A binder at this site on an actinomycete polyketide cyclase/dehydrase had to accommodate two kinds of chemistry: nonpolar side chains on the target's strands and loops, and an adjoining helix bearing both acids and arginines. Covering the first sheds water favorably, whereas covering the second can be costly unless the charges find partners. All structures were modeled, and every verdict on binding was a prediction drawn from the computed interface, not a measurement.

Target sequence: MKNTASESRHISTHIDRPAKAVYDYASTPSNLPQWAHGLGTSIAEIDGQWIADSSPLGRVVVAFAPENEFGVLDHDVTLPSGETVYNPVRVIADGSGCEVVFTLRRQPDMSDEDFQRDTDAVTRDLATLKQVMERAY

Starting nanobody (VHH): ELQLVESGGGLVQAGGSLTVSCAASGRLSDNMNLGWSRQAPGKERELVAVIDSDGDLEYADTVKGRFTISRDNAKNTLYLQMNSLKPEDTAMYYCAAQLASPGLQNYWGQGTQVTVSG

Modelled complex:
């Protein structure tokens, strides 16, 4: 059914902390402004939704997959336009530490330049998460 | 890194018209949501007008019928045509772009002041 196969990049970082600690931190929405640079400086739960005031164009809604024991950090970000962006993310045990993998998918009609901007942004966010976790533990 | 620069603000009489412009330093991707927000002193930032990545237009209720957002892809420029201006339209007007993607890149300018007297 697909006219063109979507390009994916698996962007990962190793964090020298237990997978559960990283999962618990990263799956807690109030922590997102500490490492997810696109979500701005604040997030609050309003009427059962987690809303970040991250954009001059309005607020975004962040929704994580249900709490789980499998390291699934998949989440949706809904933009002020109503458009939803899906982010598949996994925390995978790796010895006494873990690996966090963000599967970045090229959006429809996205230029190579924009896809690289995405790649750079996600790489920076994962590096920040690593810094935060390794400093706290 | 994409830079956005607003221009065209100024002093205008109530009932008048003004167009503000937003020049981008590079290509404004079709995958971007583009828009204008405004902030008056002591007030929260208010979304004014948006062209989303599908090309659909949205306006704040306070400006519907008076303001028109548009873009010129050849010039990498976003416009806000403001008609029937009121003193309550006085604000700093900010151009913004948001890449609709996992990286969620936001770009915004320093603003241009619009002051409506009378």
């Amino acid at each position: 059914m697909k006219n063109t196969a979507s390009e994916s990049r698996h962007i990962s970082t190793h964090i020298d902390r237990p997978a559960k600690a990283v999962y618990d931190y990263a799956s807690t929405p109030s922590n997102l402004p500490q490492w997810a640079h696109g979500l701005g400086t604040s997030i609050a739960e309003i009427d059962g939704q987690w809303i970040a005031d991250s954009s001059p164009l309005g607020r975004v809604v962040v929704a994580f997959a249900p709490e789980n024991e499998f390291g699934v950090l998949d989440h949706d970000v809904t933009l002020p336009s109503g458009e939803t962006v899906y982010n598949p993310v996994r925390v995978i045990a790796d010895g006494s530490g873990c690996e966090v993998v963000f599967t970045l998918r090229r959006q429809p009609d996205m230029s190579d330049e924009d896809f690289q901007r995405d790649t750079d942004a996600v790489t920076r966010d994962l590096a920040t998460l690593k810094q935060v976790m390794e400093r706290a533990y | 890194e994409l830079q956005l620069v607003e221009s065209g603000g100024g002093l205008v009489q109530a009932g008048g018209s003004l167009t503000v412009s937003c020049a981008a330093s590079g290509r404004l991707s079709d995958n971007m949501n583009l828009g204008w927000s405004r902030q008056a002193p002591g007030k929260e930032r208010e979304l004014v007008a948006v062209i989303d990545s599908d090309g659909d237009l949205e306006y704040a209720d306070t400006v519907k019928g008076r303001f028109t957002i548009s873009r010129d892809n050849a010039k990498n420029t976003l416009y806000l045509q403001m008609n029937s201006l009121k003193p309550e339209d006085t604000a700093m007007y900010y151009c913004a772009a948001q890449l609709a993607s996992p990286g969620l890149q936001n770009y915004w300018g320093q603003g241009t002041q619009v002051t409506v007297s009378g």

Residues were numbered sequentially along each chain, not by an antibody scheme. Initially, the nanobody's CDR3 loop supplied most contacts, reaching target Gly38, Pro56, Phe102 and Asp118, among others. Each round made replacements in the best nanobody so far, termed the reference, and was judged against it.

Round 1 introduced M32W/L99D. Met32 in CDR1 had grazed target Arg117, and Leu99 in CDR3 had grazed target Asp114 and Asp118. Predicted binding moved in neither direction, and the reference stood. Trp32 rested against Arg117 and binder Arg27 gained a salt bridge to Asp114, but Asp99 lay near the like-charged Asp118, so gains and repulsion may have canceled.

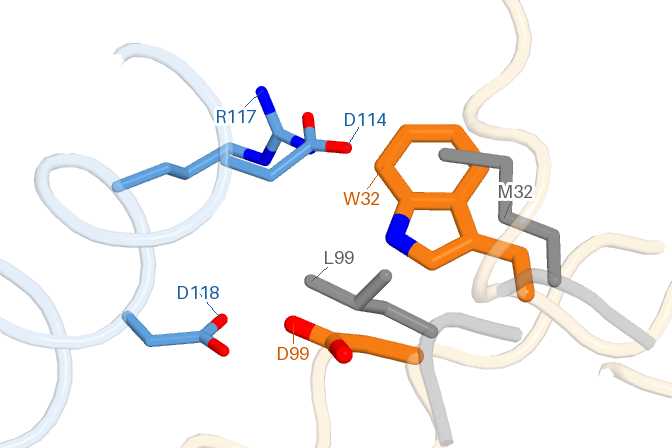
M32W/L99D beside target Asp114, Arg117 and Asp118, with old side chains gray, new ones orange and target residues blue. The close-ups each come from a single predicted structure, whose polar contacts are dashed; a bond that most other predictions lack is treated as absent in the text.

Round 2 tested N33D/S101G. Asn33 in CDR1 had skimmed target Leu57, Leu79, Ser81 and Glu83, while Ser101 in CDR3 had hydrogen-bonded to target Asp118. Swapped into the reference, the pair left modeled binding about the same and was not kept. Gly101 gave up that bond, perhaps offset by a new one from binder Ser37 to the backbone of target Pro56.

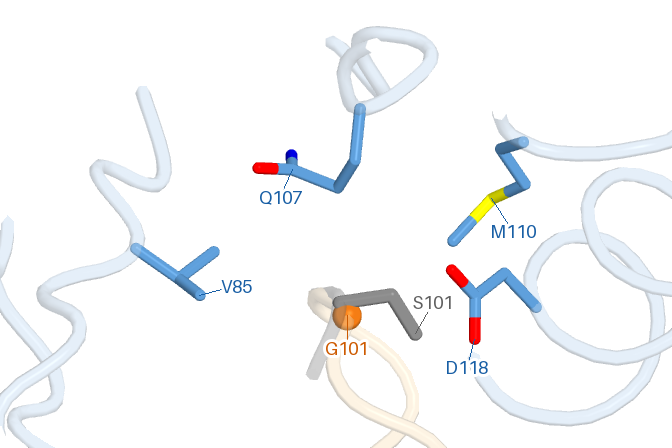
S101G with target Val85, Gln107, Met110 and Asp118.

Round 3 made D52Y in CDR2, where the aspartate had only brushed target Ser81. The replacement appeared to boost predicted binding and entered the reference. Tyr52 lay against target Pro80 and Ser81, and binder Ser37 bonded to the target Pro56 backbone. An aromatic ring plausibly covered the proline-containing loop better than a short carboxylate.

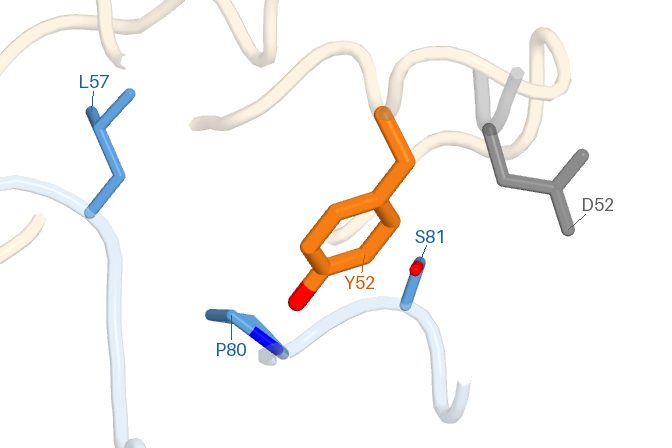
D52Y with target Leu57, Pro80 and Ser81.

Round 4 brought S53Q/G103K. Ser53 in CDR2 had lightly touched target Glu83, and the backbone of Gly103 in CDR3 had hydrogen-bonded to target Asp118. The model indicated a probably poorer binder, which was dropped. Gln53 bonded to Glu83 and Lys103 formed a salt bridge with target Asp125, but binder Pro102 left target Phe102. Accommodating lysine may have displaced the loop.

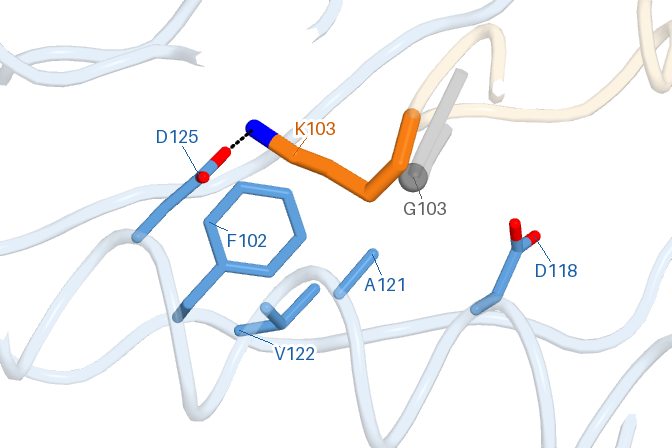
G103K with target Phe102, Asp118, Ala121, Val122 and Asp125.

Round 5 placed L104S/N106Q in CDR3. Binder Leu104 had leaned on target Gly38, while Asn106 had bonded to that glycine's backbone and contacted target Pro56. The modeled complex seemed far more loosely bound, and the pair was discarded. Neither new residue could be placed reliably, so lost nonpolar contact and altered hydrogen-bond reach remained conjectures.

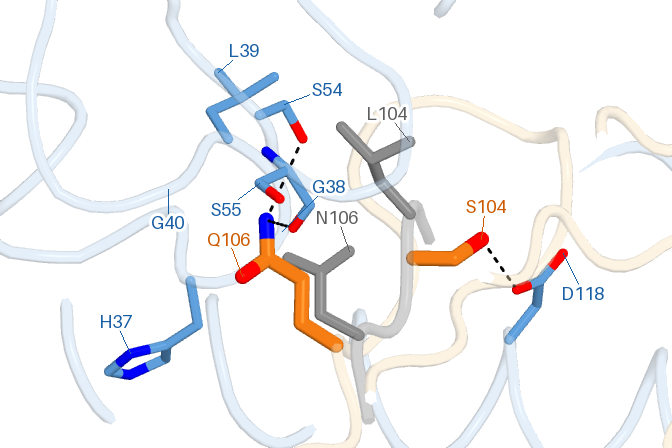
L104S/N106Q with target His37, Gly38, Leu39 and Ser55.

Round 6 examined S29K/Q105E. Ser29 in CDR1 had hydrogen-bonded to target Asp114, and Gln105 in CDR3 to target Arg124. In predicted binding, the variant likely ranked below the reference, which stayed. Lys29 formed a salt bridge with Asp114 but approached positively charged target Arg117, and Glu105 contacted Arg117 instead of Arg124. Repulsion and lost hydrogen bonds, including that of binder Ser37, may have outweighed the bridge.

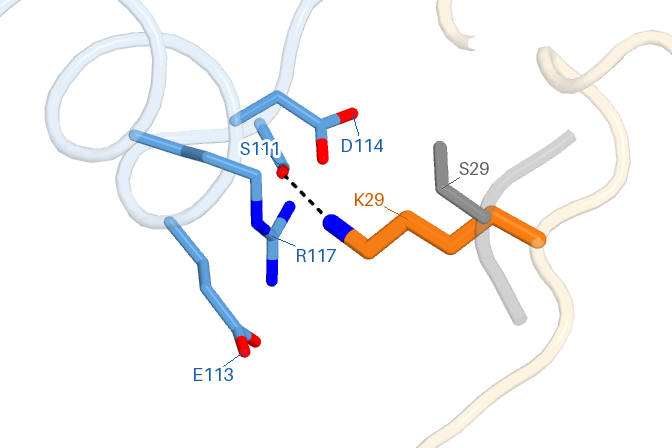
S29K with target Ser111, Glu113, Asp114 and Arg117.

Round 7 applied G103Y alone, at the glycine whose backbone had bonded to target Asp118. Predicted binding moved sharply downward, and glycine was retained. Tyr103 pressed against target Ala36, Phe102 and Val122 but lacked the Asp118 bond. As with lysine, a side chain here seemed difficult to fit without disturbing the loop.

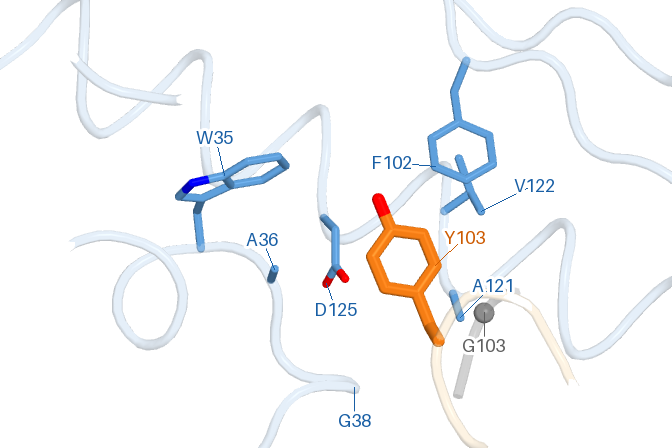
G103Y with target Trp35, Ala36, Phe102 and Val122.

Round 8 introduced A97G/L104I in CDR3, where Ala97 had grazed target Leu57 and Leu104 had met target Gly38. Placed in the reference, the pair impaired computed binding and was set aside. Ile104 added a backbone bond to Gly38 and reached target Val77 and Leu79, but binder Tyr52, Leu99 and Pro102 each lost packing. Either isoleucine's branching or glycine's flexibility could have shifted the loop.

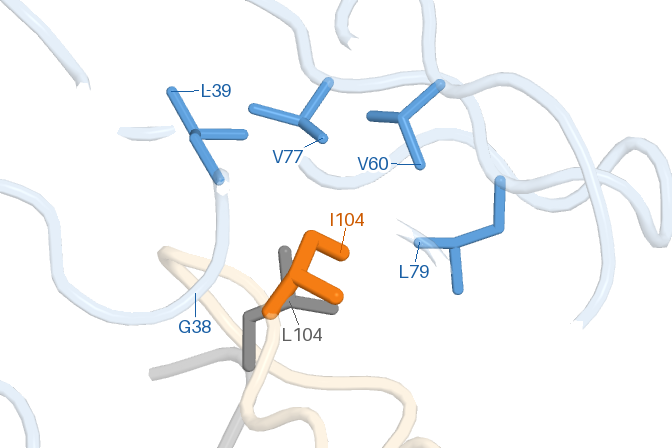
L104I with target Gly38, Leu39, Val77 and Leu79.

Round 9 made S101G/P102G in CDR3. Ser101 had bonded to target Asp118, and Pro102 had nestled against target Val85, Phe102, Leu104 and Gln107. The pair appeared to strengthen predicted binding and was carried forward. The Gly102 backbone now bonded to Asp118, binder Asn31 and Leu99 settled on target Met110, and Asn31 bonded to the target Pro108 backbone. Glycine offers the amide hydrogen that proline lacks, a likely advantage beside a carboxylate, although P102G was not tested alone.

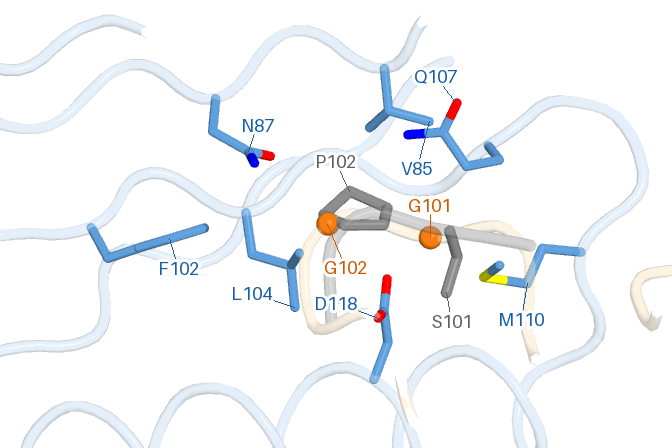
S101G/P102G with target Val85, Phe102, Met110 and Asp118.

Round 10 tested G101A/Y107R in CDR3. Gly101 had skimmed target Val85, Gln107, Met110 and Asp118, and Tyr107 had brushed target Arg117. By prediction, this was probably a much worse binder, and it was rejected. Ala101 pressed on Asp118, and Arg107 neared the like-charged target Arg124. Crowding, repulsion or both may have contributed, despite a new salt bridge from binder Glu1 to Arg124.

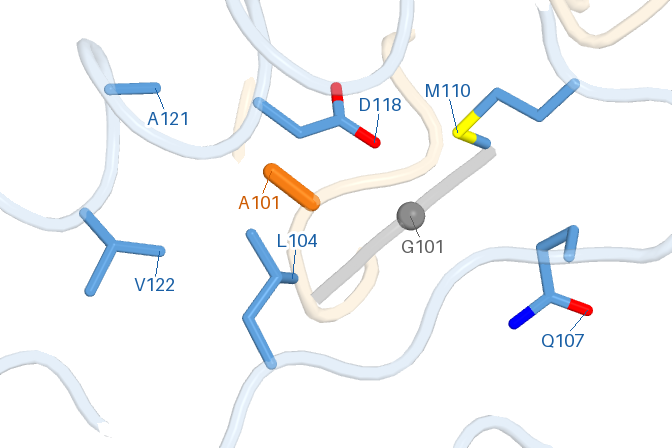
G101A with target Gln107, Met110 and Asp118.

Round 11 brought L34F/G103N. Leu34 in CDR1 had marginal contact with target Leu57, and Gly103 had its backbone bond to target Asp118. The computed complex seemed less tightly bound, so the reference remained. Phe34 stayed peripheral, while Asn103 kept the bond and added another to target Asp125. However, binder Ser37, Tyr52 and Ala96 lost contacts, again suggesting that a side chain at position 103 carried costs elsewhere.

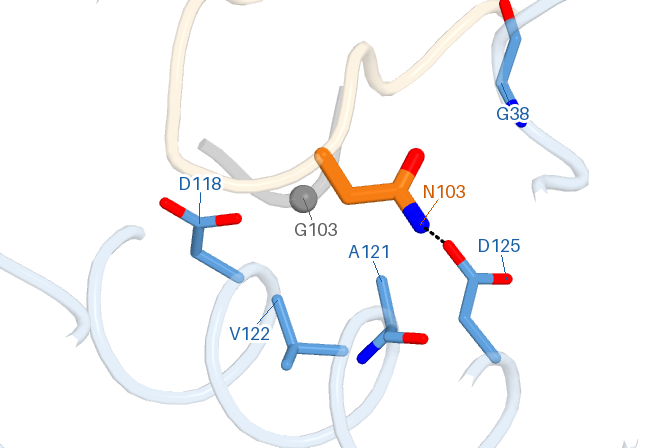
G103N with target Asp118, Ala121 and Asp125.

Round 12 applied Q98G to a CDR3 glutamine that had loosely bordered target Ser55, Pro56, Leu57, Val60, Leu79 and Pro80. The variant likely fell below the reference in modeled binding and was not adopted. Gly98 only grazed Pro56 and Leu57; binder Asn33 engaged both, while binder Asn31 and Ser37 lost hydrogen bonds. Glutamine may therefore have filled space or steadied the loop.

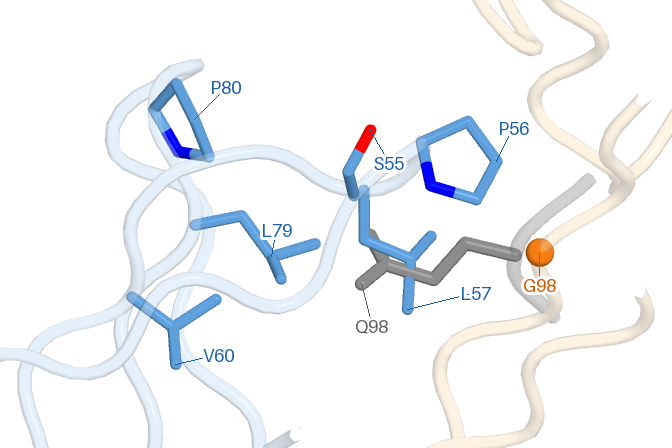
Q98G with target Ser55, Pro56, Leu57 and Leu79.

Round 13 examined L104V/Y107W, where leucine had rested on target Gly38 and tyrosine had scarcely reached target Arg117. The direction of predicted binding was downward, and neither replacement was kept. Val104 contacted target Gly38 and Val77, Trp107 found no stable partner, and binder Asn31 and Leu99 lost contacts. The shorter, branched valine may have reseated the loop, though tryptophan's share was unresolved.

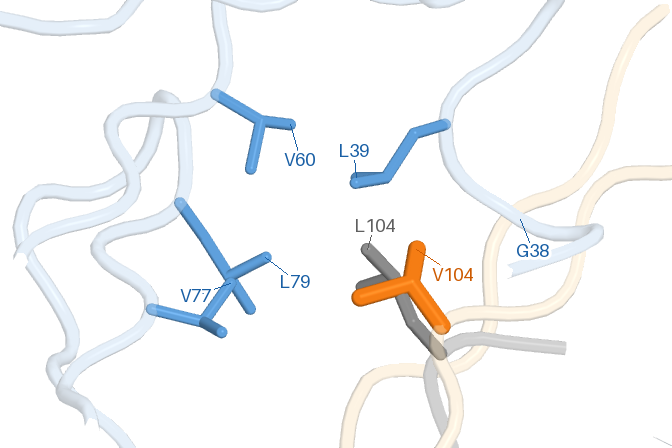
L104V with target Gly38, Leu39, Val77 and Leu79.

Round 14 introduced N31W/L104Y. Asn31 in CDR1 had bonded to the target Pro108 backbone and touched target Met110, while binder Leu104 had met target Gly38. Built into the reference, the pair weakened expected binding and was dropped. Trp31 kept those interactions and also covered target Gln107, and Tyr104 lay on target Gly38 and Leu39. These contacts did not explain the decline.

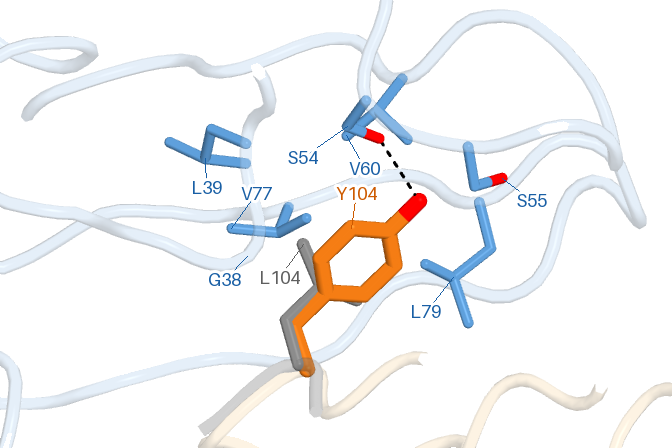
L104Y with target Gly38, Leu39, Val60 and Val77.

Round 15 tested R27H/L99N. Arg27 in CDR1 had skirted target Ser111, Asp114 and Arg117, whereas Leu99 had lain across target Met110, Asp114, Arg117 and Asp118. The pair appeared to compromise predicted binding and was discarded. The His27 backbone bonded to Arg117, but Asn99 left Met110 and merely brushed the helix. Leucine had probably become more valuable since round 1, when its contacts were still faint.

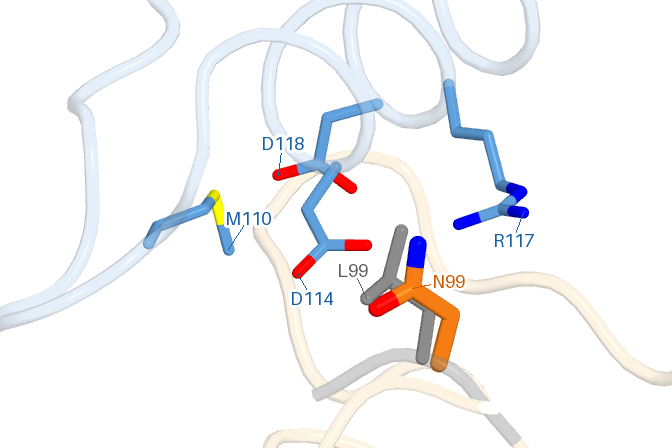
L99N with target Met110, Asp114, Arg117 and Asp118.

Round 16 made G102A, where the glycine backbone had bonded to target Asp118. The prediction was of a probably weaker binder, and glycine stayed. Ala102 preserved the bond and reached target Phe102, but binder Leu99 lost packing and Gln105 lost its bond to target Arg124. Even a methyl group, like the earlier proline ring, may have restricted the loop unfavorably.

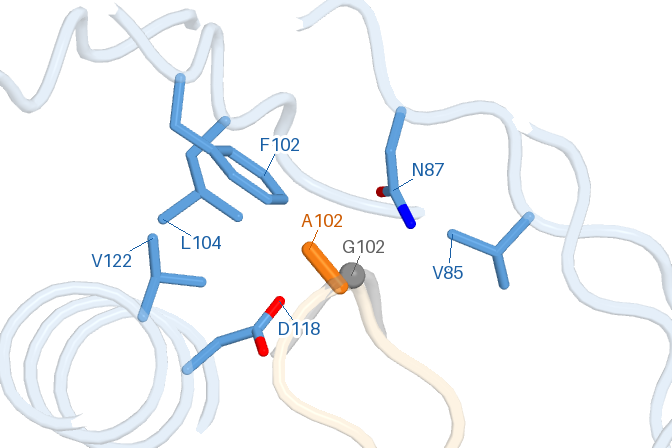
G102A with target Val85, Phe102, Leu104 and Asp118.

Round 17 brought L34Y/A100V. Leu34 had grazed target Leu57, and Ala100 in CDR3 had lightly touched target Leu79, Glu83, Gln107 and Met110. The modeled complex seemed more tightly bound, and this design became the reference. Tyr34 remained peripheral, Val100 sat against Leu79, and binder Leu104 gained target Leu39 and Val77. Fuller nonpolar packing was a plausible cause, although neither replacement was isolated.

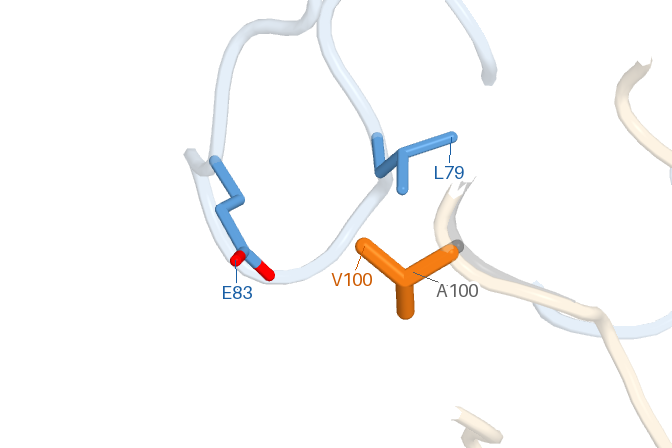
A100V with target Leu79 and Glu83.

The best design overall carried L34Y/D52Y/A100V/S101G/P102G. It was predicted to bind far better than the starting nanobody, with a confidently modeled interface.

Final sequence: ELQLVESGGGLVQAGGSLTVSCAASGRLSDNMNYGWSRQAPGKERELVAVIYSDGDLEYADTVKGRFTISRDNAKNTLYLQMNSLKPEDTAMYYCAAQLVGGGLQNYWGQGTQVTVSG

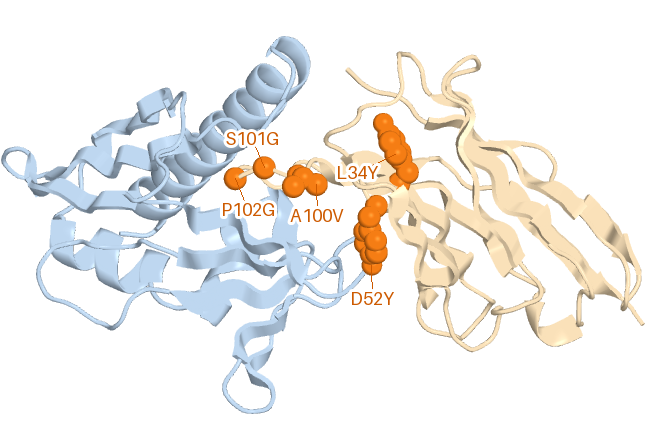
The final complex, with the target pale blue, the binder pale orange and side chains differing from the start as orange spheres.

The predictions favored a binder with glycines at CDR3 positions 101 to 103, the latter two offering backbone hydrogen bonds to target Asp118. Aliphatic side chains flanked this stretch: Leu99 on target Met110 and the charged helix, Val100 on target Leu79, and Leu104 on target Gly38, Leu39 and Val77. Farther out, binder Tyr52, Trp108 and Leu47 covered target Pro80, Pro56 and Leu57, respectively. Neutral polar residues supplied the surrounding hydrogen bonds, with binder Ser29, Asn31, Ser37, Gln98, Gln105 and Asn106 meeting target Asp114, Ser111, Pro56, Ser55, Arg124 and Gly38, in that order.

The clearest things to avoid were side chains at binder positions 102 and 103 and truncation of Gln98. Paired replacements also argued, less directly, against enlarging Gly101, exchanging Leu104 or a well-packed Leu99, and placing positive charges near the target's arginines. Throughout, the predictions tended to favor new contacts only when the rest of the interface stayed in place.